# Side-chain swaps in a minibinder against a YpoC-like protein

The target is a YpoC-like domain-containing protein from *Rossellomorea marisflavi*. Its binding site combines helical surface with neighboring loops.

Target sequence: MKDRVEGQPDKYCSEAHKIPDDGGNSFHPEEAYQNWEEGKGMISTLFKARDASSADEMGRAILWFHQLLFWSNGSEVDLSDWQKAVERLELKPHNVVDRLSFIQENPRLAHSFLQLQELFEEQWKRYAKDRAMKSIKKSSE

Starting binder, 82 residues: SAEIVRALREFLPDYPDPAEFFRDYAEQGVDPSKGLEILLARMNPEDQLRLLRRAVEESGGDPEARRILARLEEYAERRRRQ

Structure prediction before any mutation:
């Protein structure tokens, strides 16, 4: 009988018994979203304290959003001309290029932190919906 | 202006106080009309139009408020054609 050497799946996921096999997809948008969820509290605290180091933390969070955005579309992150690369993506927040450009140009604004939080939630919802729809389509074929 | 801030509070009740955004913009030299465009960019077109109509009704004769609203109307119109 073959034992799983990587440990128990439910130790790393609460209720997830259907973690997909990643044989054909090496991208994990869930990791980018998790990094954001773990890091956003510090960013909020720095903004409330008017601590300029929030800009450095925003830089990391902006990278995590690029990761979420590209990985949820099955693509490698492309920062060299990200505006054009993002325009080609199917799963993306409305007006994401305008909104993300504003955030990147103004990382010290509290408004930029709020917009980034909304972008994370919007992309995560789109990703979850897309996975659900693809699961339904596969089942009906 | 105070009229635009009031309208934003009514349409976006879960947002932090918009007056703090405008103060932050001024401190960092950011054009407030650009920040408002980004707030509109997150909204669906129907809510954009409701916000703009409310702000026009409340702005009265304030020329700066009218200039800002004109820019926001141009942005919303461009988004609707897409």
């Amino acid at each position: 009988m073959k034992d799983r050497v990587e440990g128990q799946p439910d130790k790393y996921c609460s209720e997830a018994h259907k973690i997909p096999d990643d044989g054909g997809n090496s991208f994990h948008p869930e990791e980018a979203y998790q990094n954001w969820e773990e890091g956003k509290g510090m960013i909020s605290t720095l903004f409330k304290a008017r601590d300029a180091s929030s800009a450095d933390e925003m830089g990391r969070a902006i990278l995590w959003f690029h990761q979420l955005l590209f990985w949820s579309n099955g693509s490698e992150v492309d920062l060299s001309d990200w505006q054009k690369a993002v325009e080609r993506l199917e799963l993306k927040p409305h007006n994401v290029v305008d909104r993300l450009s504003f955030i990147q140009e103004n990382p010290r604004l509290a408004h930029s932190f709020l917009q980034l939080q909304e972008l994370f939630e919007e992309q995560w919802k789109r990703y979850a919906k897309d996975r659900a729809m693809k699961s339904i389509k596969k089942s009906s074929e | 202006s105070a009229e635009i801030v009031r309208a934003l509070r009514e349409f976006l009740p879960d947002y932090p106080d918009p007056a703090e955004f405008f103060r932050d913009y001024a401190e960092q030299g950011v054009d407030p009309s650009k920040g408002l465009e980004i707030l509109l960019a997150r909204m669906n077109p129907e809510d954009q139009l409701r916000l703009l109509r409310r702000a026009v009704e409340e702005s009265g004769g304030d020329p700066e408020a009218r200039r800002i609203l004109a820019r926001l109307e141009e942005y919303a119109e461009r988004r609707r054609r897409q």

The site includes target residues D98, R99, F102, A110, H111, L114 and Q115 in helices, and R50, N95, R108 and L109 in loops. All structures and binding outcomes here are computed, and none is measured in an experiment. Each mutant is made from, and compared with, the incumbent, meaning the best design so far.

## Mutant 1: R79H

Binder R79, in helix 5, forms a hydrogen bond to target N95 and a salt bridge with target D98. R79H is evaluated for its effect on binding, and the predicted call is neutral.

Histidine rests against N95 and hydrogen bonds to D98. Keeping both partners may make up for the lost salt bridge. The starting design remains the incumbent.

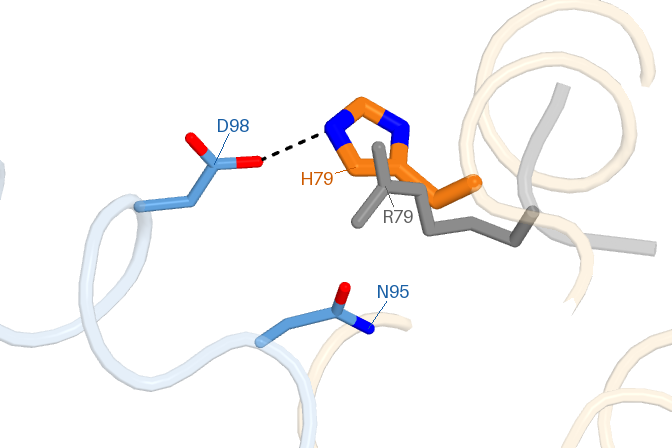
R79H beside target N95 and D98, with the old side chain gray, the new one orange and target residues blue. These views use one predicted model apiece and draw its polar contacts as dashes; only those that persist from model to model count as bonds in the text.

## Mutant 2: D24P/E27K

In binder helix 2, D24 lies against target L109 and hydrogen bonds to the backbone of target A110, while E27 grazes target R50. Once D24P/E27K is introduced, the predicted interaction weakens greatly.

No reliable pose emerges. Proline may distort the helix, and lysine may repel R50, but their effects cannot be separated.

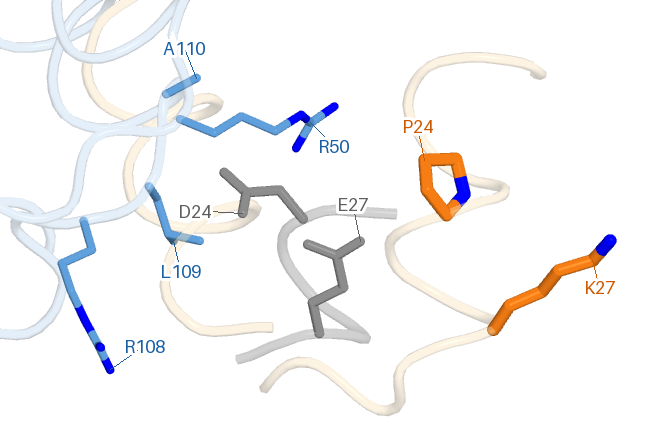
D24P/E27K laid onto the incumbent's pose, with target R50, R108, L109 and A110.

## Mutant 3: Y25T

Binder Y25, in helix 2, contacts target F102, L109 and H111 and hydrogen bonds to that histidine. Y25T is predicted to leave the binder holding the target far less tightly.

The binder can no longer be placed with confidence. Threonine keeps a hydroxyl group, but is probably too short to span the three residues that the aromatic ring reaches.

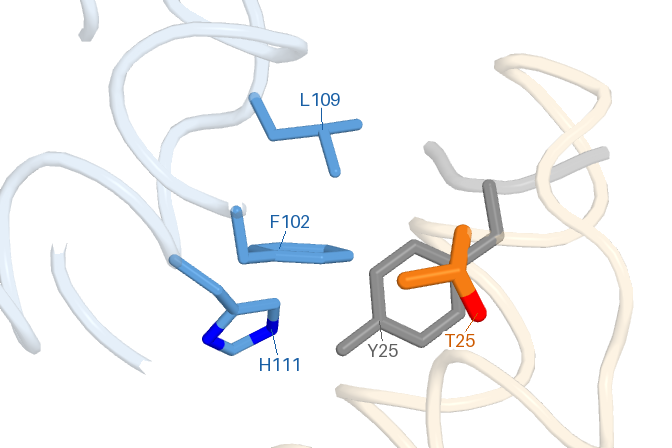
Y25T with target F102, L109 and H111.

## Mutant 4: R42G

Binder R42, in helix 3, forms a salt bridge with target E118. When R42G is evaluated, the computed call is strongly favorable.

Glycine only brushes target R99 and E122. Elsewhere, binder Y15 gains contact with target F113, and binder P16 and E20 with target A110, although binder Y25 loses its packing against target H111. Removing a bulky side chain may let the binder settle in a way that outweighs the salt bridge. This mutant becomes the incumbent.

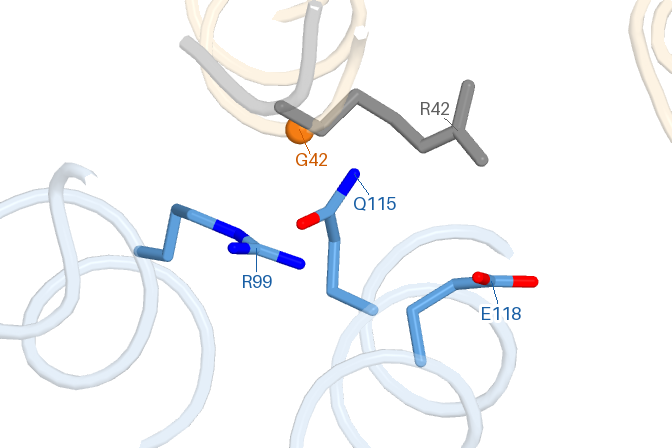
R42G with target R99, Q115 and E118.

## Mutant 5: Y15L/L39H

Binder loop residue Y15 now touches target F47, K48 and F113 and hydrogen bonds to the K48 backbone. Binder L39, in helix 3, rests on target H111. With Y15L/L39H introduced, the modelled interaction weakens.

L15 meets target L114 instead, and H39 hydrogen bonds to target H111 and Q115. Binder P13 and P16 lose contacts while binder Y25 gains some. The new hydrogen bonds may not repay the cost of burying a polar group, though neither swap is tested alone.

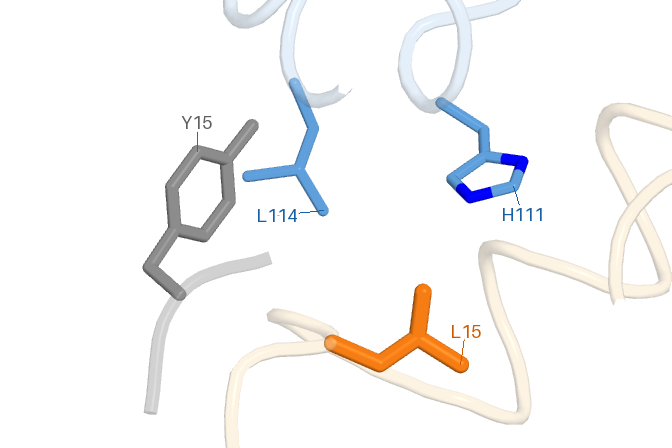
Y15L with target H111 and L114, the old binder laid onto the new pose.

## Mutant 6: A41E/R79K

Binder A41, in helix 3, sits against target N95 and R99, and its backbone hydrogen bonds to N95. Binder R79 also touches and hydrogen bonds to N95. A41E/R79K is expected to leave binding much looser.

E41 keeps the backbone bond but brings its negative charge close to target D98, with which K79 forms a salt bridge. Repulsion between the two acids is a plausible cause, alongside contacts lost by binder Y15, P16 and E20.

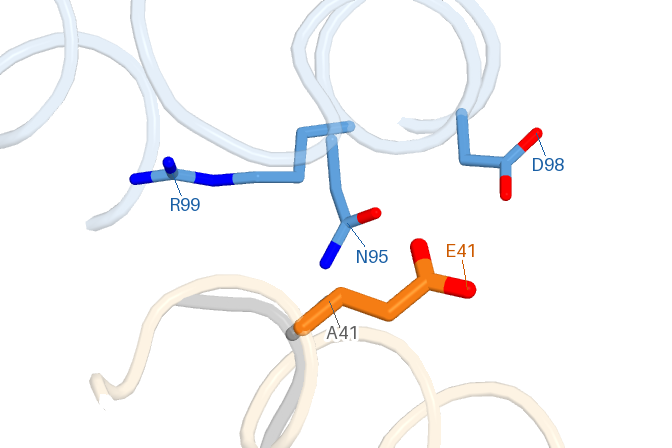
A41E with target N95, D98 and R99.

## Mutant 7: G35S/I38N

In binder helix 3, G35 lightly touches target F102 and H111. Binder I38 contacts both, along with target D98 and Q115, and its backbone hydrogen bonds to Q115. On evaluation, the predicted call for G35S/I38N is strongly unfavorable.

There is no trustworthy pose to inspect. Asparagine probably serves poorly in place of a central hydrophobic side chain, and serine may crowd a close approach.

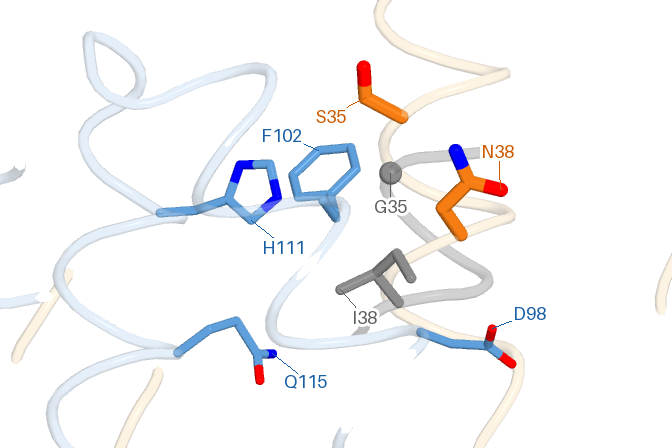
G35S/I38N with target D98, F102, H111 and Q115.

## Mutant 8: E20Y/D24S

In binder helix 2, E20 touches target A110, while D24 bonds to the A110 backbone and lies against target L109. Once E20Y/D24S is introduced, the computed interaction weakens.

Y20 finds no lasting partner, and S24 only skims L109. Binder Q28 also loses a hydrogen bond to the backbone of target R108. Serine may be too short to replace aspartate as a hydrogen bond acceptor, though tyrosine could share the blame.

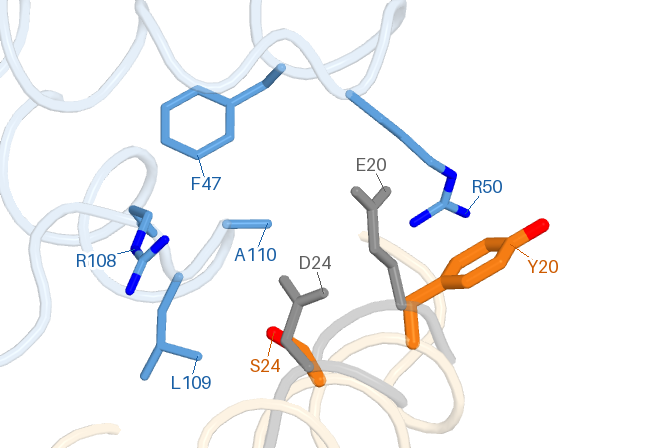
E20Y/D24S with target F47, R50, R108, L109 and A110.

## Mutant 9: Y15L/R79L

Binder Y15 contacts target F47, K48 and F113, and binder R79 hydrogen bonds to target N95. By prediction, Y15L/R79L leaves the binder holding the target more tightly.

L15 scarcely reaches target L114, and L79 rests on N95 without a hydrogen bond. Binder Y25 gains packing against target F102 and H111, and binder V30 against target N106, while binder P13 and P16 lose contacts. Better seating of Y25 may help, but mutant 5 shows that gain too. Since both carry Y15L, the difference points to a cost of L39H, a benefit of R79L, or both. The incumbent is now Y15L/R42G/R79L.

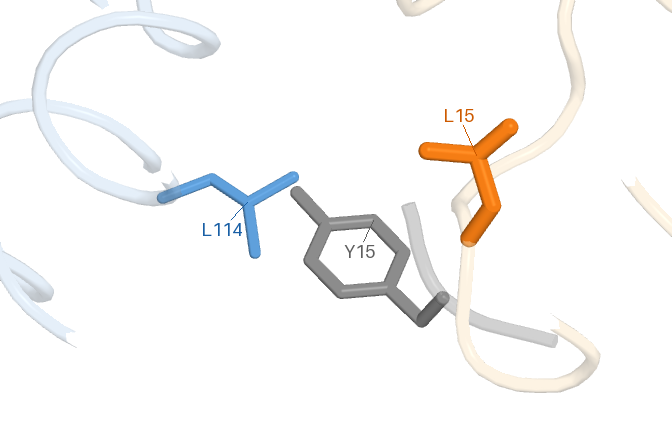
Y15L with target L114, the old binder laid onto the new pose.

## Mutant 10: D24I

Binder D24 still touches target L109 and bonds to the backbone of target A110. D24I is evaluated, and the predicted call is unfavorable.

Isoleucine makes only glancing contact with L109, and binder E27 loses a salt bridge with target R50. This single swap suggests that the position needs a hydrogen bond acceptor, despite the hydrophobic neighbor.

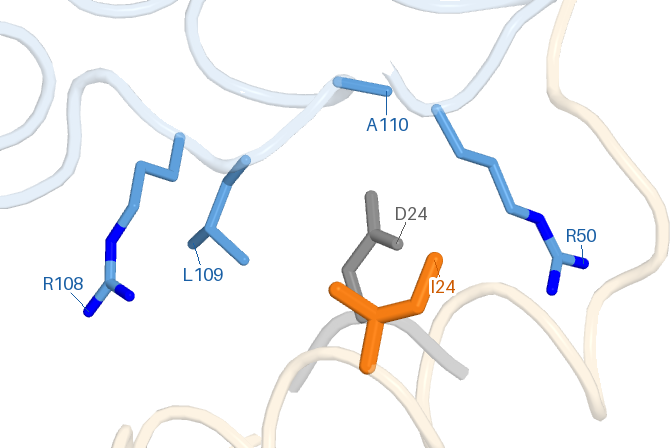
D24I with target R50, R108, L109 and A110.

## Mutant 11: G35L

Binder G35 lies just within reach of target F102 and H111. Once G35L is introduced, the modelled interaction weakens sharply.

Leucine packs against both residues, but binder Y25 loses its F102 contact and its hydrogen bond to H111. Binder D24 also loses its bond to target A110. Glycine apparently leaves room that these other interactions need, so filling the space costs more than it gains.

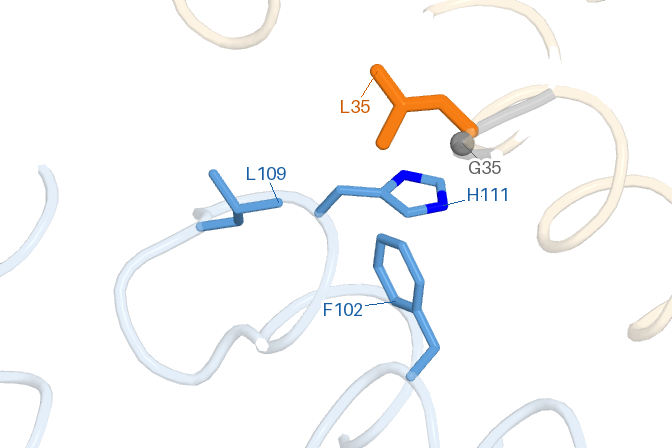
G35L with target F102, L109 and H111.

## Mutant 12: D24P/Y25D

Together, binder D24 and Y25 touch target F102, L109 and H111 and hydrogen bond to target A110 and H111. D24P/Y25D is predicted to leave binding far weaker.

The pose becomes uncertain. Both side chains behind those contacts are gone, which probably deprives helix 2 of its anchor.

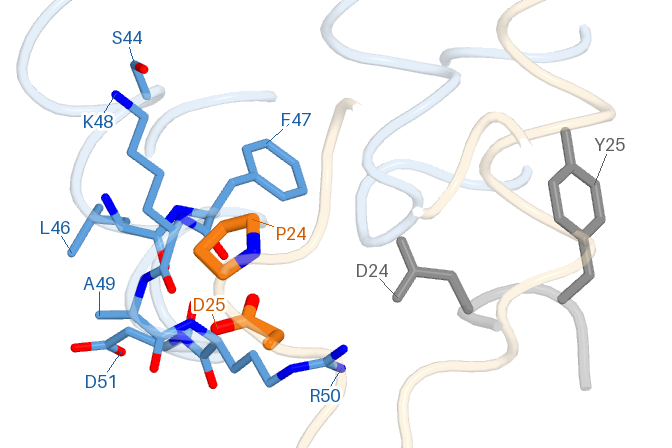
D24P/Y25D laid onto the incumbent's pose, with target residues including F47, K48, R50 and D51.

## Mutant 13: I38L/L39T

Binder I38 contacts target D98, R99, F102, H111 and Q115, and binder L39 adjoins H111. When I38L/L39T is assessed, the computed call is strongly unfavorable.

L38 keeps the first three partners but loses H111 and Q115, to which T39 now hydrogen bonds. Binder A41 loses its hold on target N95 and R99. Altered branching at 38, new polarity at 39, or both may shift helix 3.

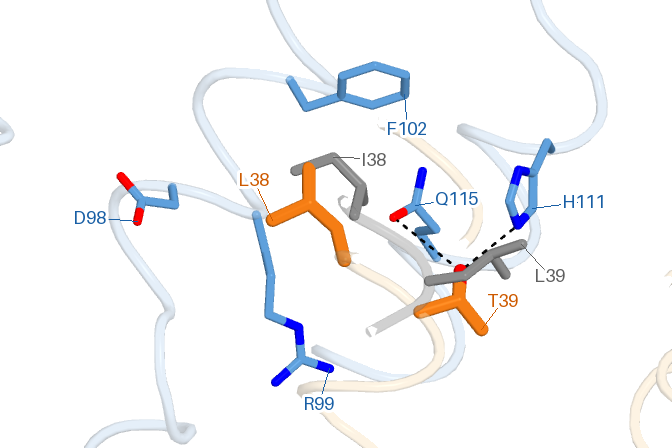
I38L/L39T with target D98, R99, F102, H111 and Q115.

## Mutant 14: D24K/L39Y

Binder D24 bonds to the backbone of target A110, and binder L39 leans on target H111. With D24K/L39Y in place, the predicted interaction weakens greatly.

No dependable pose is available to explain this. Lysine cannot accept aspartate's hydrogen bond, and tyrosine may be too large for the space beside H111.

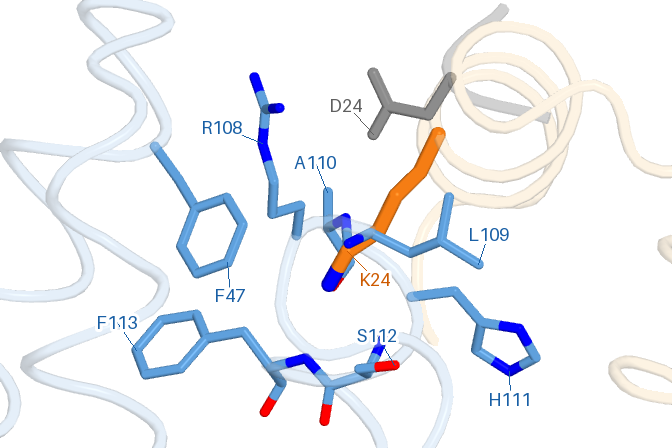
D24K laid onto the incumbent's pose, with target residues including R108, L109, A110 and H111.

## Mutant 15: Q28S/A41V

Binder Q28, in helix 2, touches target R108 and hydrogen bonds to its backbone. Binder A41 fits against target N95 and R99. Q28S/A41V is expected to leave the binder attached much less tightly.

V41 preserves alanine's contacts, whereas S28 merely grazes target L109. Binder D24 loses its bond to target A110, and binder V30 parts from target N106 and L109. Either reduced packing at 28 or extra bulk at 41 could unsettle this edge of the interface.

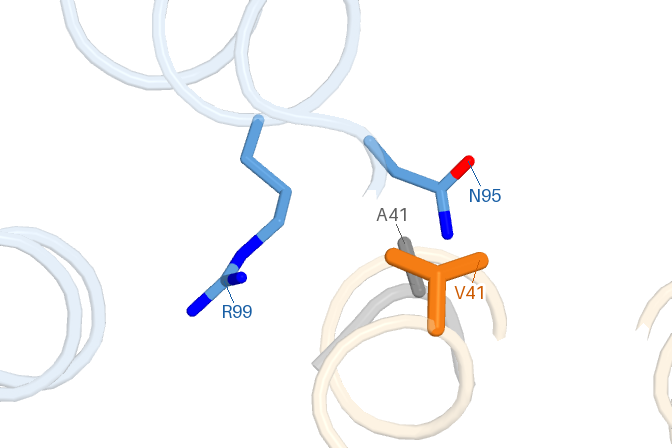
A41V with target N95 and R99.

## Mutant 16: I38Q/G42M

Binder I38 spans target D98, R99, F102, H111 and Q115, while binder G42 hardly meets R99. I38Q/G42M is evaluated, and the predicted call is unfavorable.

Q38 is left with F102 contact and a hydrogen bond to Q115. M42 reaches target L114, Q115 and E118, while binder A41 loses packing against target N95. Methionine's contacts may fail to replace isoleucine's, or its bulk may itself be a burden.

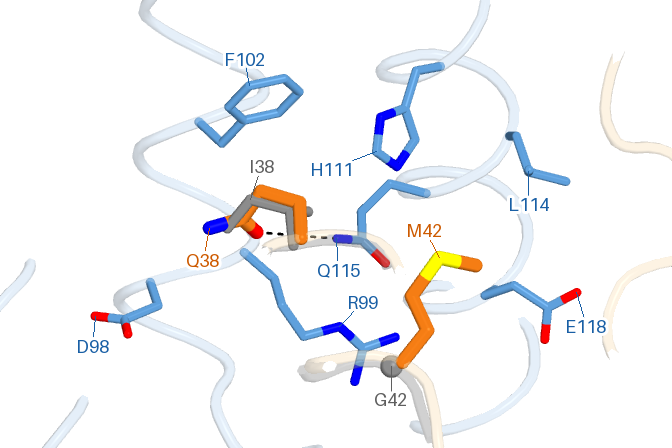
I38Q/G42M with target residues including F102, L114, Q115 and E118.

## Mutant 17: E3A/Q28T

Binder E3, in helix 1, has no steady contact with the target, while binder Q28 touches target R108 and bonds to its backbone. Once E3A/Q28T is introduced, the predicted interaction strengthens.

A3 likewise has no steady partner, and T28 trades R108 for packing against target L109. Threonine's methyl group, which serine lacks, may suit that leucine. The contacts do not reveal whether E3A contributes. Both swaps pass into the incumbent.

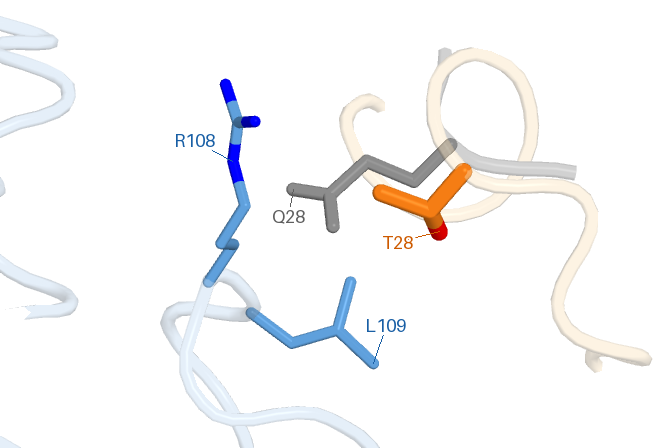
Q28T with target R108 and L109.

## The resulting design

The best design overall is mutant 17, which carries E3A/Y15L/Q28T/R42G/R79L. It is predicted to bind far better than the start, and its interface is modelled with confidence.

Final sequence: SAAIVRALREFLPDLPDPAEFFRDYAETGVDPSKGLEILLAGMNPEDQLRLLRRAVEESGGDPEARRILARLEEYAERLRRQ

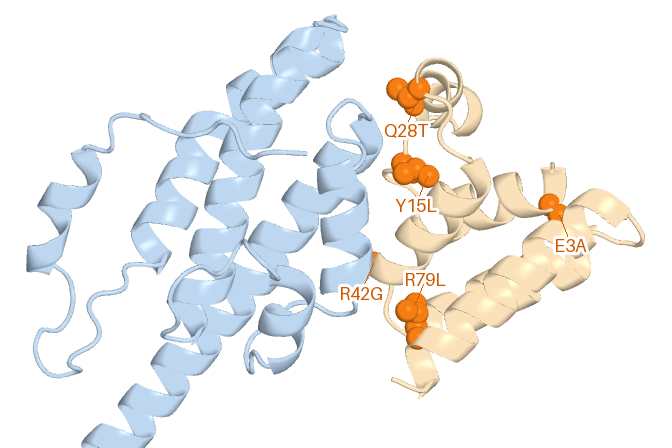
The final complex, with the target pale blue, the binder pale orange and side chains that differ from the start as orange spheres.

## What this target wants from a binder

The predictions favor a hydrophobic center against target F102, L109 and H111. The binder supplies it with an aromatic, hydrogen-bonding tyrosine at 25, isoleucine at 38 and leucine at 39, although the evidence for the last two comes from paired swaps. Hydrogen bonds flank this center, from binder D24 to the backbone of target A110 and from the backbone of binder A41 to target N95.

They also favor small residues where binder helix 3 approaches the target: glycine at 35 and 42, and probably alanine at 41. At the edges, binder T28 against target L109 and binder L79 against target N95 belong to favorable pairs, though neither is isolated.

The changes to avoid are replacing binder D24 or Y25, adding bulk at 35 or 42, and, less certainly, putting polar side chains at 38 or 39 or an acid at 41 near target D98. A new contact tends not to improve predicted binding when it displaces the central ones.